The target is UPF0738 protein NG54_10850 from Heyndrickxia ginsengihumi.

Target sequence: MRTKIMLNQSEVLENSLELYCDQPIAFSQLRPAGRMLVDSDECSFVYLTEDDKEYTYLYLPTEIWHDLQQALKHHKNVVAVSKNERLELLDFHEEMDYLISNIEGNSNYGEEFVAKVEAIFLAKTNE

Starting nanobody, numbered sequentially along the chain: EVQLVESGGGLVQAGGSLRLSCVASGINLVNLALAWYRQPPGNERDWVATILHRSIEYADSVKGRFTVSRDNAKNTLYLQMNSLEPEDTATYYCWDMLRDIWGQGTLVTVSS

None of these binders has been made or tested, so every structure and binding effect is a prediction.

## Mutant 1

Changing alanine 33 to proline and arginine 54 to tyrosine yields a binder predicted to grip the target less firmly than the starting design. Originally, Ala33 in CDR1 rests against target Leu37, while Arg54 in CDR2 lies on target Tyr98 and forms a salt bridge with target Glu95. Tyrosine cannot supply that charge, and proline constrains the backbone, but no reliable pose emerges to test either explanation.

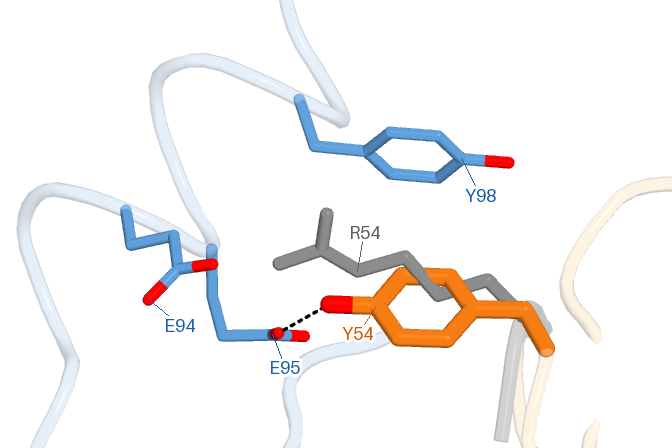
Arginine 54 to tyrosine near target Glu94, Glu95 and Tyr98, with the old side chain gray, the new one orange and target residues blue. Here and below, any dashes link polar atoms that lie close in one sampled model; a bond that most other predictions lack is treated as absent in the text.

## Mutant 2

The leucine 52 to isoleucine mutant is compared with the starting design, and its predicted binding is better. This CDR2 side chain moves from target Leu48 to target Arg35. Elsewhere, the binder gains hydrogen bonds to target Arg2, Val38 and Asn108 while losing several contacts, including the Glu95 salt bridge. Branching nearer the backbone may reseat the loops. This mutant becomes the current lead.

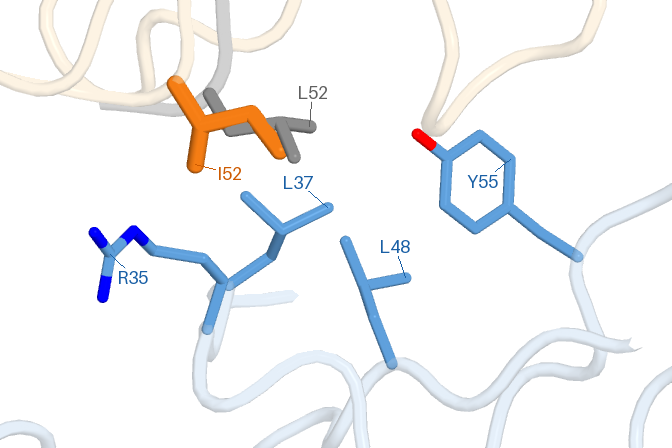
Leucine 52 to isoleucine, with target Arg35, Leu37 and Leu48.

## Mutant 3

With asparagine 31 changed to phenylalanine and arginine 99 to asparagine, the nanobody is expected to be a far inferior binder to the current lead. Asn31 donates a hydrogen bond to the backbone of target Val38, which phenylalanine's ring cannot do, while Arg99 in CDR3 only grazes target Arg2. The mutant's placement is uncertain, leaving the cause open.

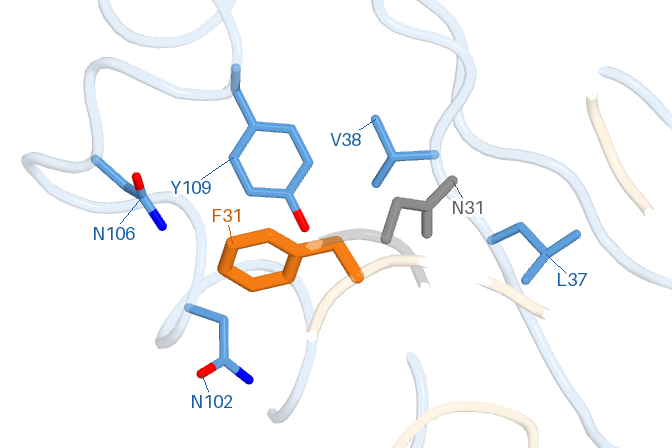
Asparagine 31 to phenylalanine, with target Val38, Asn102 and Tyr109.

## Mutant 4

Changing valine 30 to glutamate gives a predicted grip about as firm as the current lead's. In CDR1, Val30 nestles against the target's helical Asn108 and Tyr109, whereas glutamate hydrogen-bonds to Asn108. The polar bond seems to offset the lost packing, and the substitution is not kept.

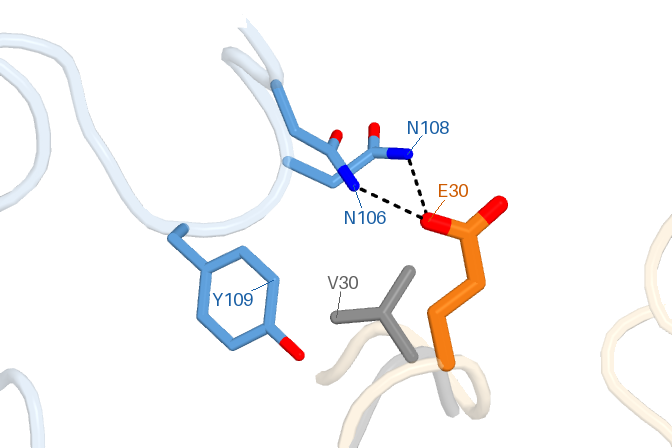
Valine 30 to glutamate, with target Asn108 and Tyr109.

## Mutant 5

The mutant combining arginine 54 to isoleucine with leucine 98 to methionine is predicted to bind worse than the current lead. Ile54 retains little of arginine's contact with target Tyr98. In CDR3, Met98 keeps leucine's backbone bond to target Arg2 and contact with Asp39, and also reaches target Leu37, Val46 and Tyr57. That wider reach does not rescue the pair.

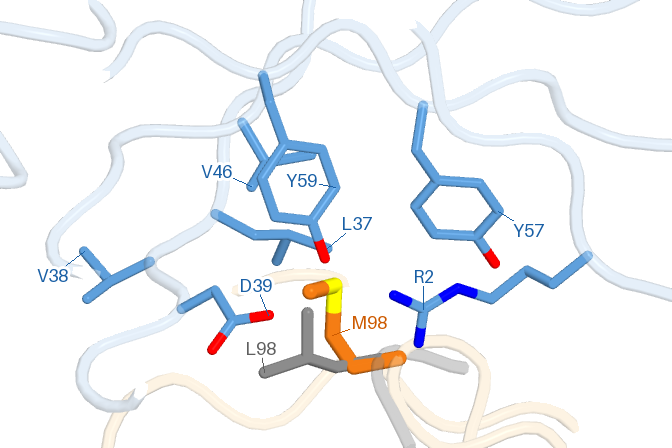
Leucine 98 to methionine, with target Leu37, Asp39, Val46 and Tyr57.

## Mutant 6

With arginine 54 changed to isoleucine and tryptophan 95 to phenylalanine, the model anticipates a much poorer binder than the current lead. No dependable pose is found. Arg54 normally leans on target Tyr98, but Trp95 in CDR3 only brushes target Tyr55 and Tyr57. Tryptophan might support the binder's own loop, although this pairing cannot establish that.

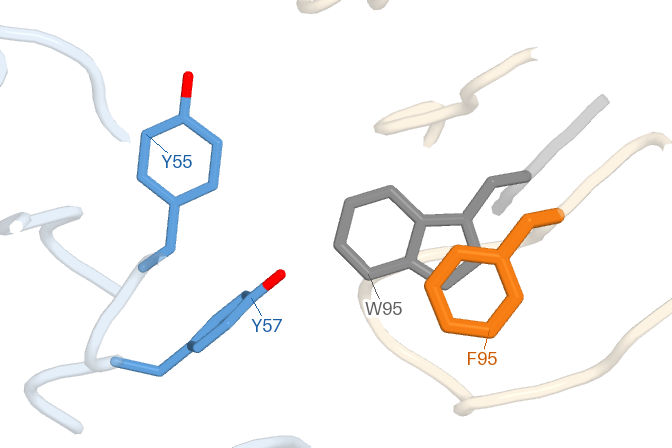
Tryptophan 95 to phenylalanine, with target Tyr55 and Tyr57.

## Mutant 7

Changing leucine 98 to valine and aspartate 100 to proline yields a far weaker predicted grip than the current lead's. Both original residues meet target Arg2, Leu98 through its backbone and Asp100 through packing. A shorter side chain and a rigid proline could distort CDR3, but the modelled complex is too uncertain to tell.

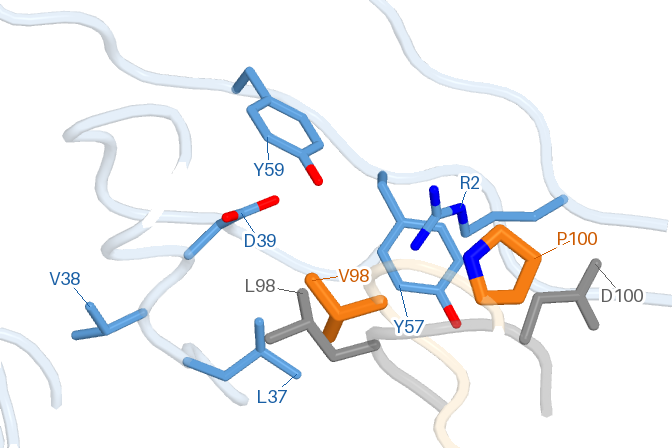
Leucine 98 to valine and aspartate 100 to proline, with target Arg2 and Asp39.

## Mutant 8

The histidine 53 to valine, arginine 54 to leucine mutant is judged much worse than the current lead in predicted binding. His53 hydrogen-bonds to the backbone of target Met36 and sits against target Leu37, Tyr98 and Leu99, with Arg54 also on Tyr98. Neither replacement side chain can hydrogen-bond, which may be why no convincing pose appears.

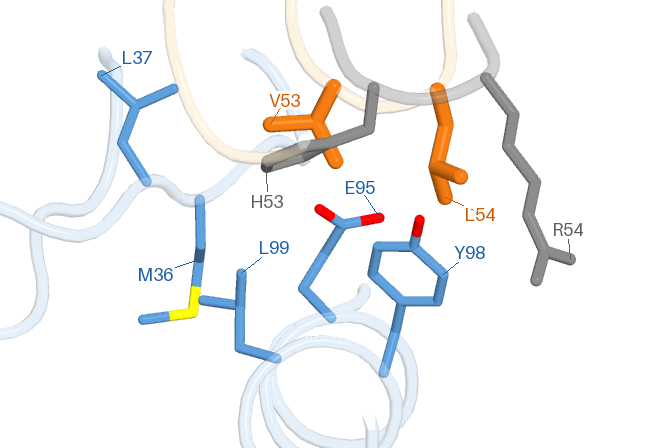
Histidine 53 to valine and arginine 54 to leucine, with target Met36, Tyr98 and Leu99.

## Mutant 9

With valine 30 changed to leucine, the binder is expected to be inferior to the current lead. Leu30 still touches target Asn108 but gives up Tyr109, which the binder's Asn31 now contacts. Unlike glutamate, leucine offers no hydrogen bond in return, a plausible reason for the loss.

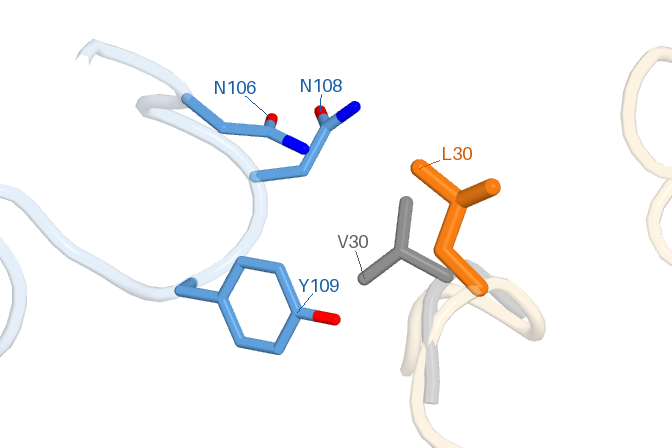
Valine 30 to leucine, with target Asn108 and Tyr109.

## Mutant 10

Changing asparagine 31 to tyrosine and serine 55 to aspartate loosens the predicted grip relative to the current lead. Tyr31 leaves target Val38 to bond with Asn102 and touch Tyr109. In CDR2, Asp55 turns serine's hydrogen bond with target Arg35 into a salt bridge. Meanwhile, the binder's Asn28 loses its bond to target Asn108, and His53 loses target Leu99, which may outweigh the gains.

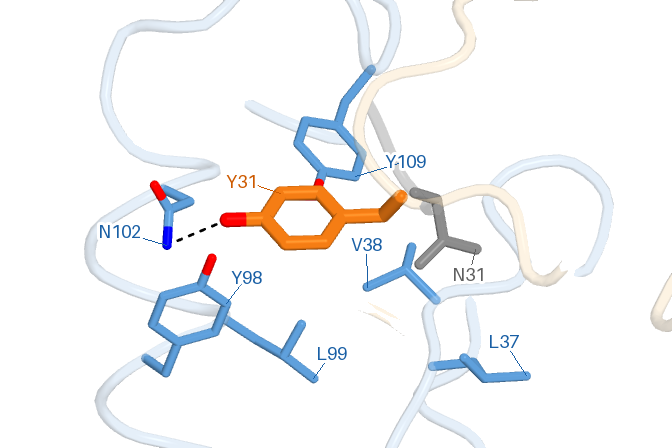
Asparagine 31 to tyrosine, with target Val38, Asn102 and Tyr109.

## Mutant 11

The mutant carrying asparagine 31 to isoleucine and serine 55 to lysine is computed to bind better than the current lead. Ile31 trades target Val38 for Asn108 and Tyr109, while Val30 lets go of that tyrosine. Lys55 replaces serine's bond to target Arg35 with a salt bridge to target Glu95, despite staying close to the arginine's positive charge. Ile52 also gains target Leu37. Either substitution could be responsible, and both carry forward.

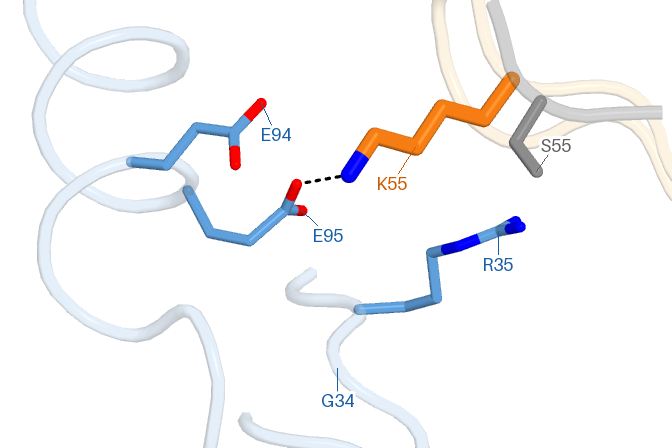
Serine 55 to lysine, with target Arg35, Glu94 and Glu95.

## Mutant 12

With isoleucine 31 changed to tryptophan, the prediction is for a poorer binder than the current lead. Tryptophan keeps target Asn108 and Tyr109 and adds Asn102 and Asn106, so lost contacts do not explain the result. All three aromatic residues tried here appear in weaker mutants, suggesting that large rings fit this partly polar patch badly.

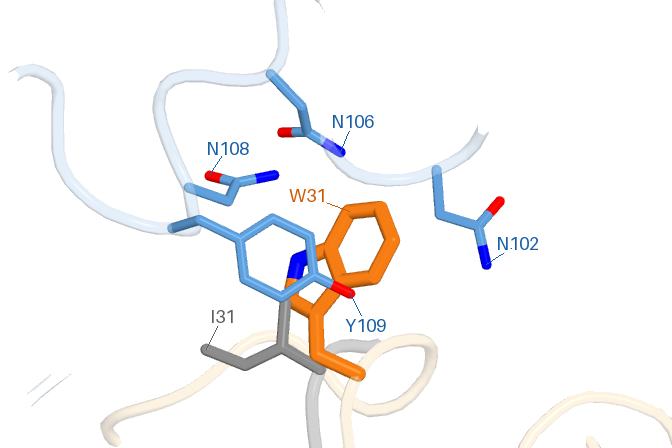
Isoleucine 31 to tryptophan, with target Asn102, Asn106, Asn108 and Tyr109.

## Mutant 13

Changing asparagine 28 to proline and valine 30 to glutamate yields a binder predicted to hold on more firmly than the current lead. Pro28 gives up a hydrogen bond to target Asn108 but stays against it, and may stiffen CDR1. Where valine only touched Asn108, Glu30 bonds to both target Asn106 and Asn108. Glutamate was neutral earlier, but beside a different residue 31, so proline cannot take sole credit. Both are kept.

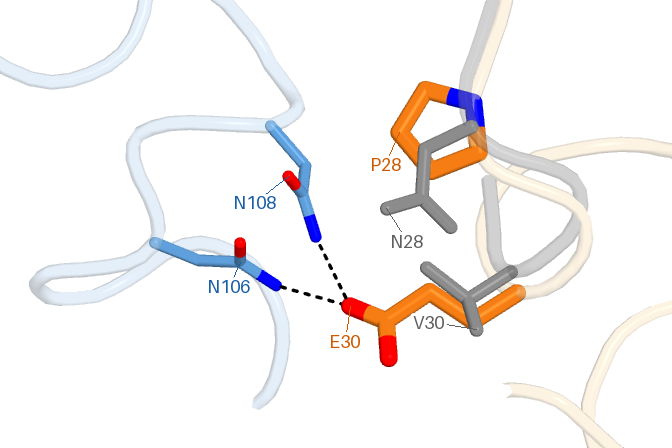
Valine 30 to glutamate and asparagine 28 to proline, with target Asn106 and Asn108.

## Mutant 14

The leucine 98 to phenylalanine mutant is assessed against the current lead, and its predicted binding is far worse. Leucine fits against target Asp39 with its backbone bonded to target Arg2, whereas phenylalanine gives no trustworthy pose. Since mutants with valine or methionine also fell short, this site may depend on leucine's particular shape.

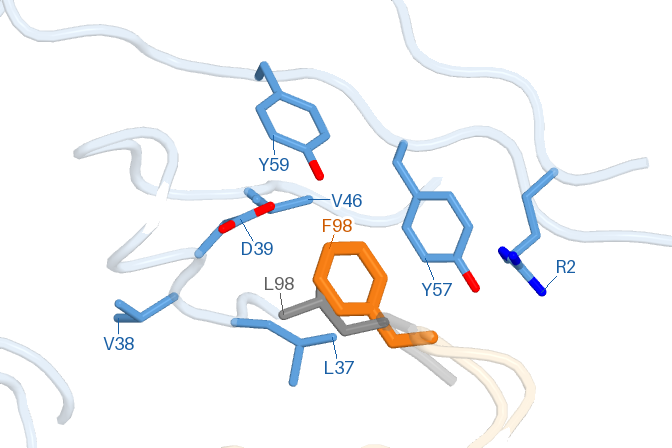
Leucine 98 to phenylalanine, with target Arg2, Leu37 and Asp39.

## Mutant 15

With histidine 53 changed to asparagine, the binder is expected to be roughly equivalent to the current lead. Histidine here touches target Tyr98 and Leu99. Asparagine loses Leu99 but hydrogen-bonds to the backbone of target Met36, apparently an even exchange. The lead is unchanged.

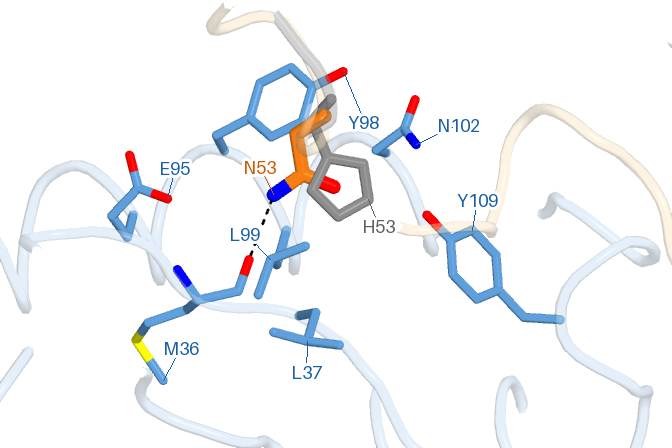
Histidine 53 to asparagine, with target Met36, Tyr98 and Leu99.

## Mutant 16

Changing isoleucine 52 to phenylalanine and methionine 97 to phenylalanine gives a much weaker predicted grip than the current lead's. Both rings keep the old contacts and reach target Leu48, and Phe97 in CDR3 adds a backbone bond to target Arg2. The contacts alone do not explain the drop, though two rings converging on one leucine could cause crowding.

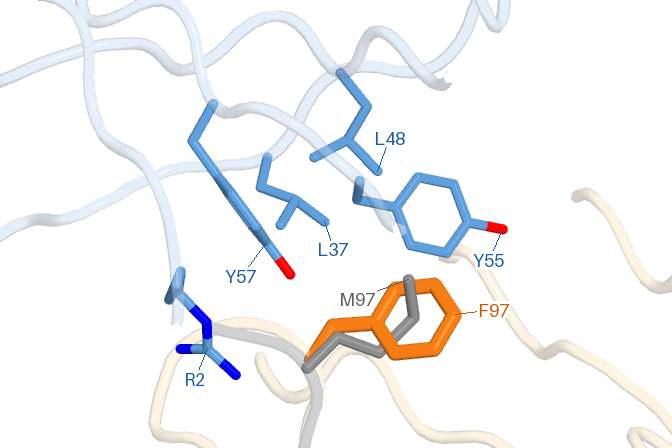
Methionine 97 to phenylalanine, with target Arg2, Leu48, Tyr55 and Tyr57.

## Mutant 17

The glutamate 30 to lysine, arginine 99 to asparagine mutant is computed to bind worse than the current lead. Lys30 loses the hydrogen bonds to target Asn106 and Asn108, only skimming Asn102 and Asn106. Position 99 scarcely meets target Arg2 either way. The lost bonds are the likelier cause, although neither substitution is tested alone.

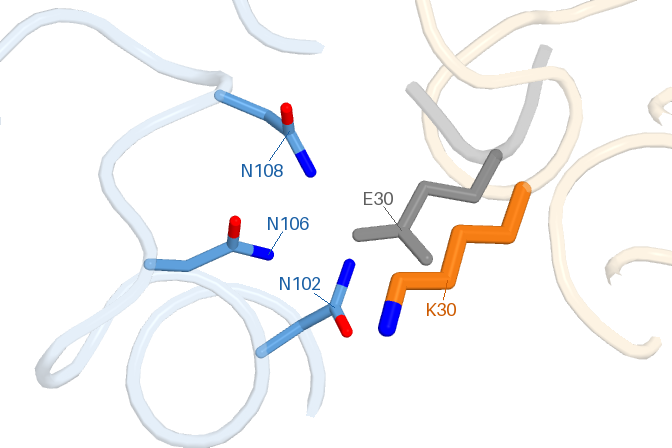
Glutamate 30 to lysine, with target Asn102, Asn106 and Asn108.

## Mutant 18

With leucine 98 changed to glutamate and aspartate 100 to threonine, the nanobody is expected to be far inferior to the current lead. Glutamate would put a negative charge beside target Asp39, while threonine removes one beside target Arg2. Both look electrostatically unfavorable, but there is no reliable pose to confirm this.

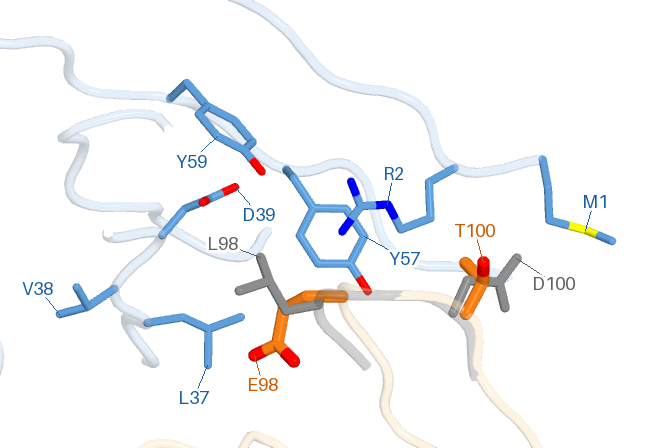
Leucine 98 to glutamate and aspartate 100 to threonine, overlaid on the earlier design's pose, with target Arg2 and Asp39.

## Mutant 19

Changing histidine 53 to asparagine and methionine 97 to isoleucine yields a firmer predicted grip than the current lead's. Asn53 again trades target Leu99 for a bond to Met36. Ile97 preserves methionine's contact with target Tyr55 and backbone bond to Tyr57, and now also packs against Tyr57. Arg54 loses a salt bridge to target Glu95, regained since mutant 2. Because Asn53 alone was neutral on the same lead, isoleucine probably supplies the gain. Both are kept.

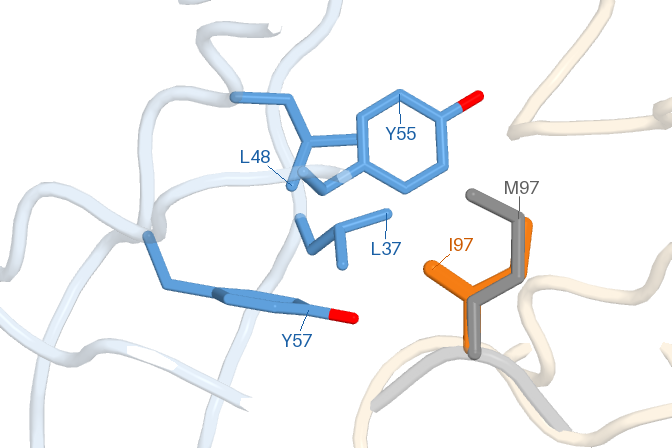
Methionine 97 to isoleucine, with target Tyr55 and Tyr57.

## What the target favors

Mutant 19 is the best design overall, with a confidently modelled interface and far better predicted binding than the starting nanobody.

Final sequence: EVQLVESGGGLVQAGGSLRLSCVASGIPLEILALAWYRQPPGNERDWVATIINRKIEYADSVKGRFTVSRDNAKNTLYLQMNSLEPEDTATYYCWDILRDIWGQGTLVTVSS

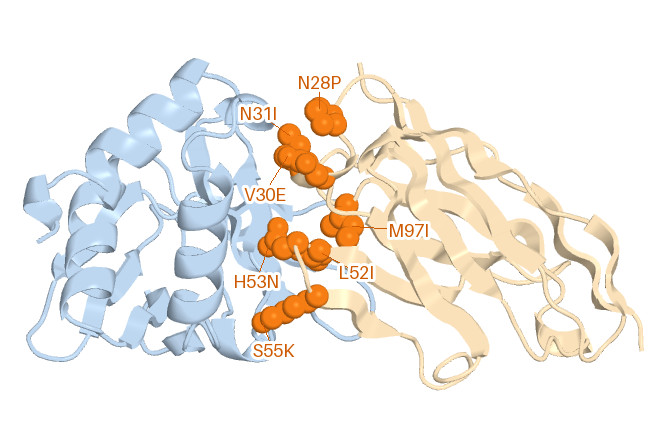
The final complex, with the target pale blue, the binder pale orange and side chains that differ from the start as orange spheres.

In CDR1, the predictions favor compact Pro28 and Ile31 against the target's Asn108–Tyr109 helix, with Glu30 accepting hydrogen bonds from target Asn106 and Asn108.

In CDR2, they favor branched Ile52 on target Arg35 and Leu37, and polar asparagine or histidine at 53 beside target Tyr98. Long, positive side chains suit positions 54 and 55: both reach target Glu94, and Lys55 also pairs with Glu95.

In CDR3, they favor Ile97 on the target's strand residues Tyr55 and Tyr57, and Leu98 against target Leu37 and Asp39. The backbone at 98 and 99 bonds to target Arg2, with Asp100 alongside.

The predictions argue against aromatic rings at binder positions 31 and 98, and against leucine at 30. On evidence from paired substitutions only, they also discourage lysine at 30, rings at both 52 and 97, and replacing Arg54, Trp95 or Asp100. Extra contacts from a bulkier side chain repeatedly fail to improve predicted binding.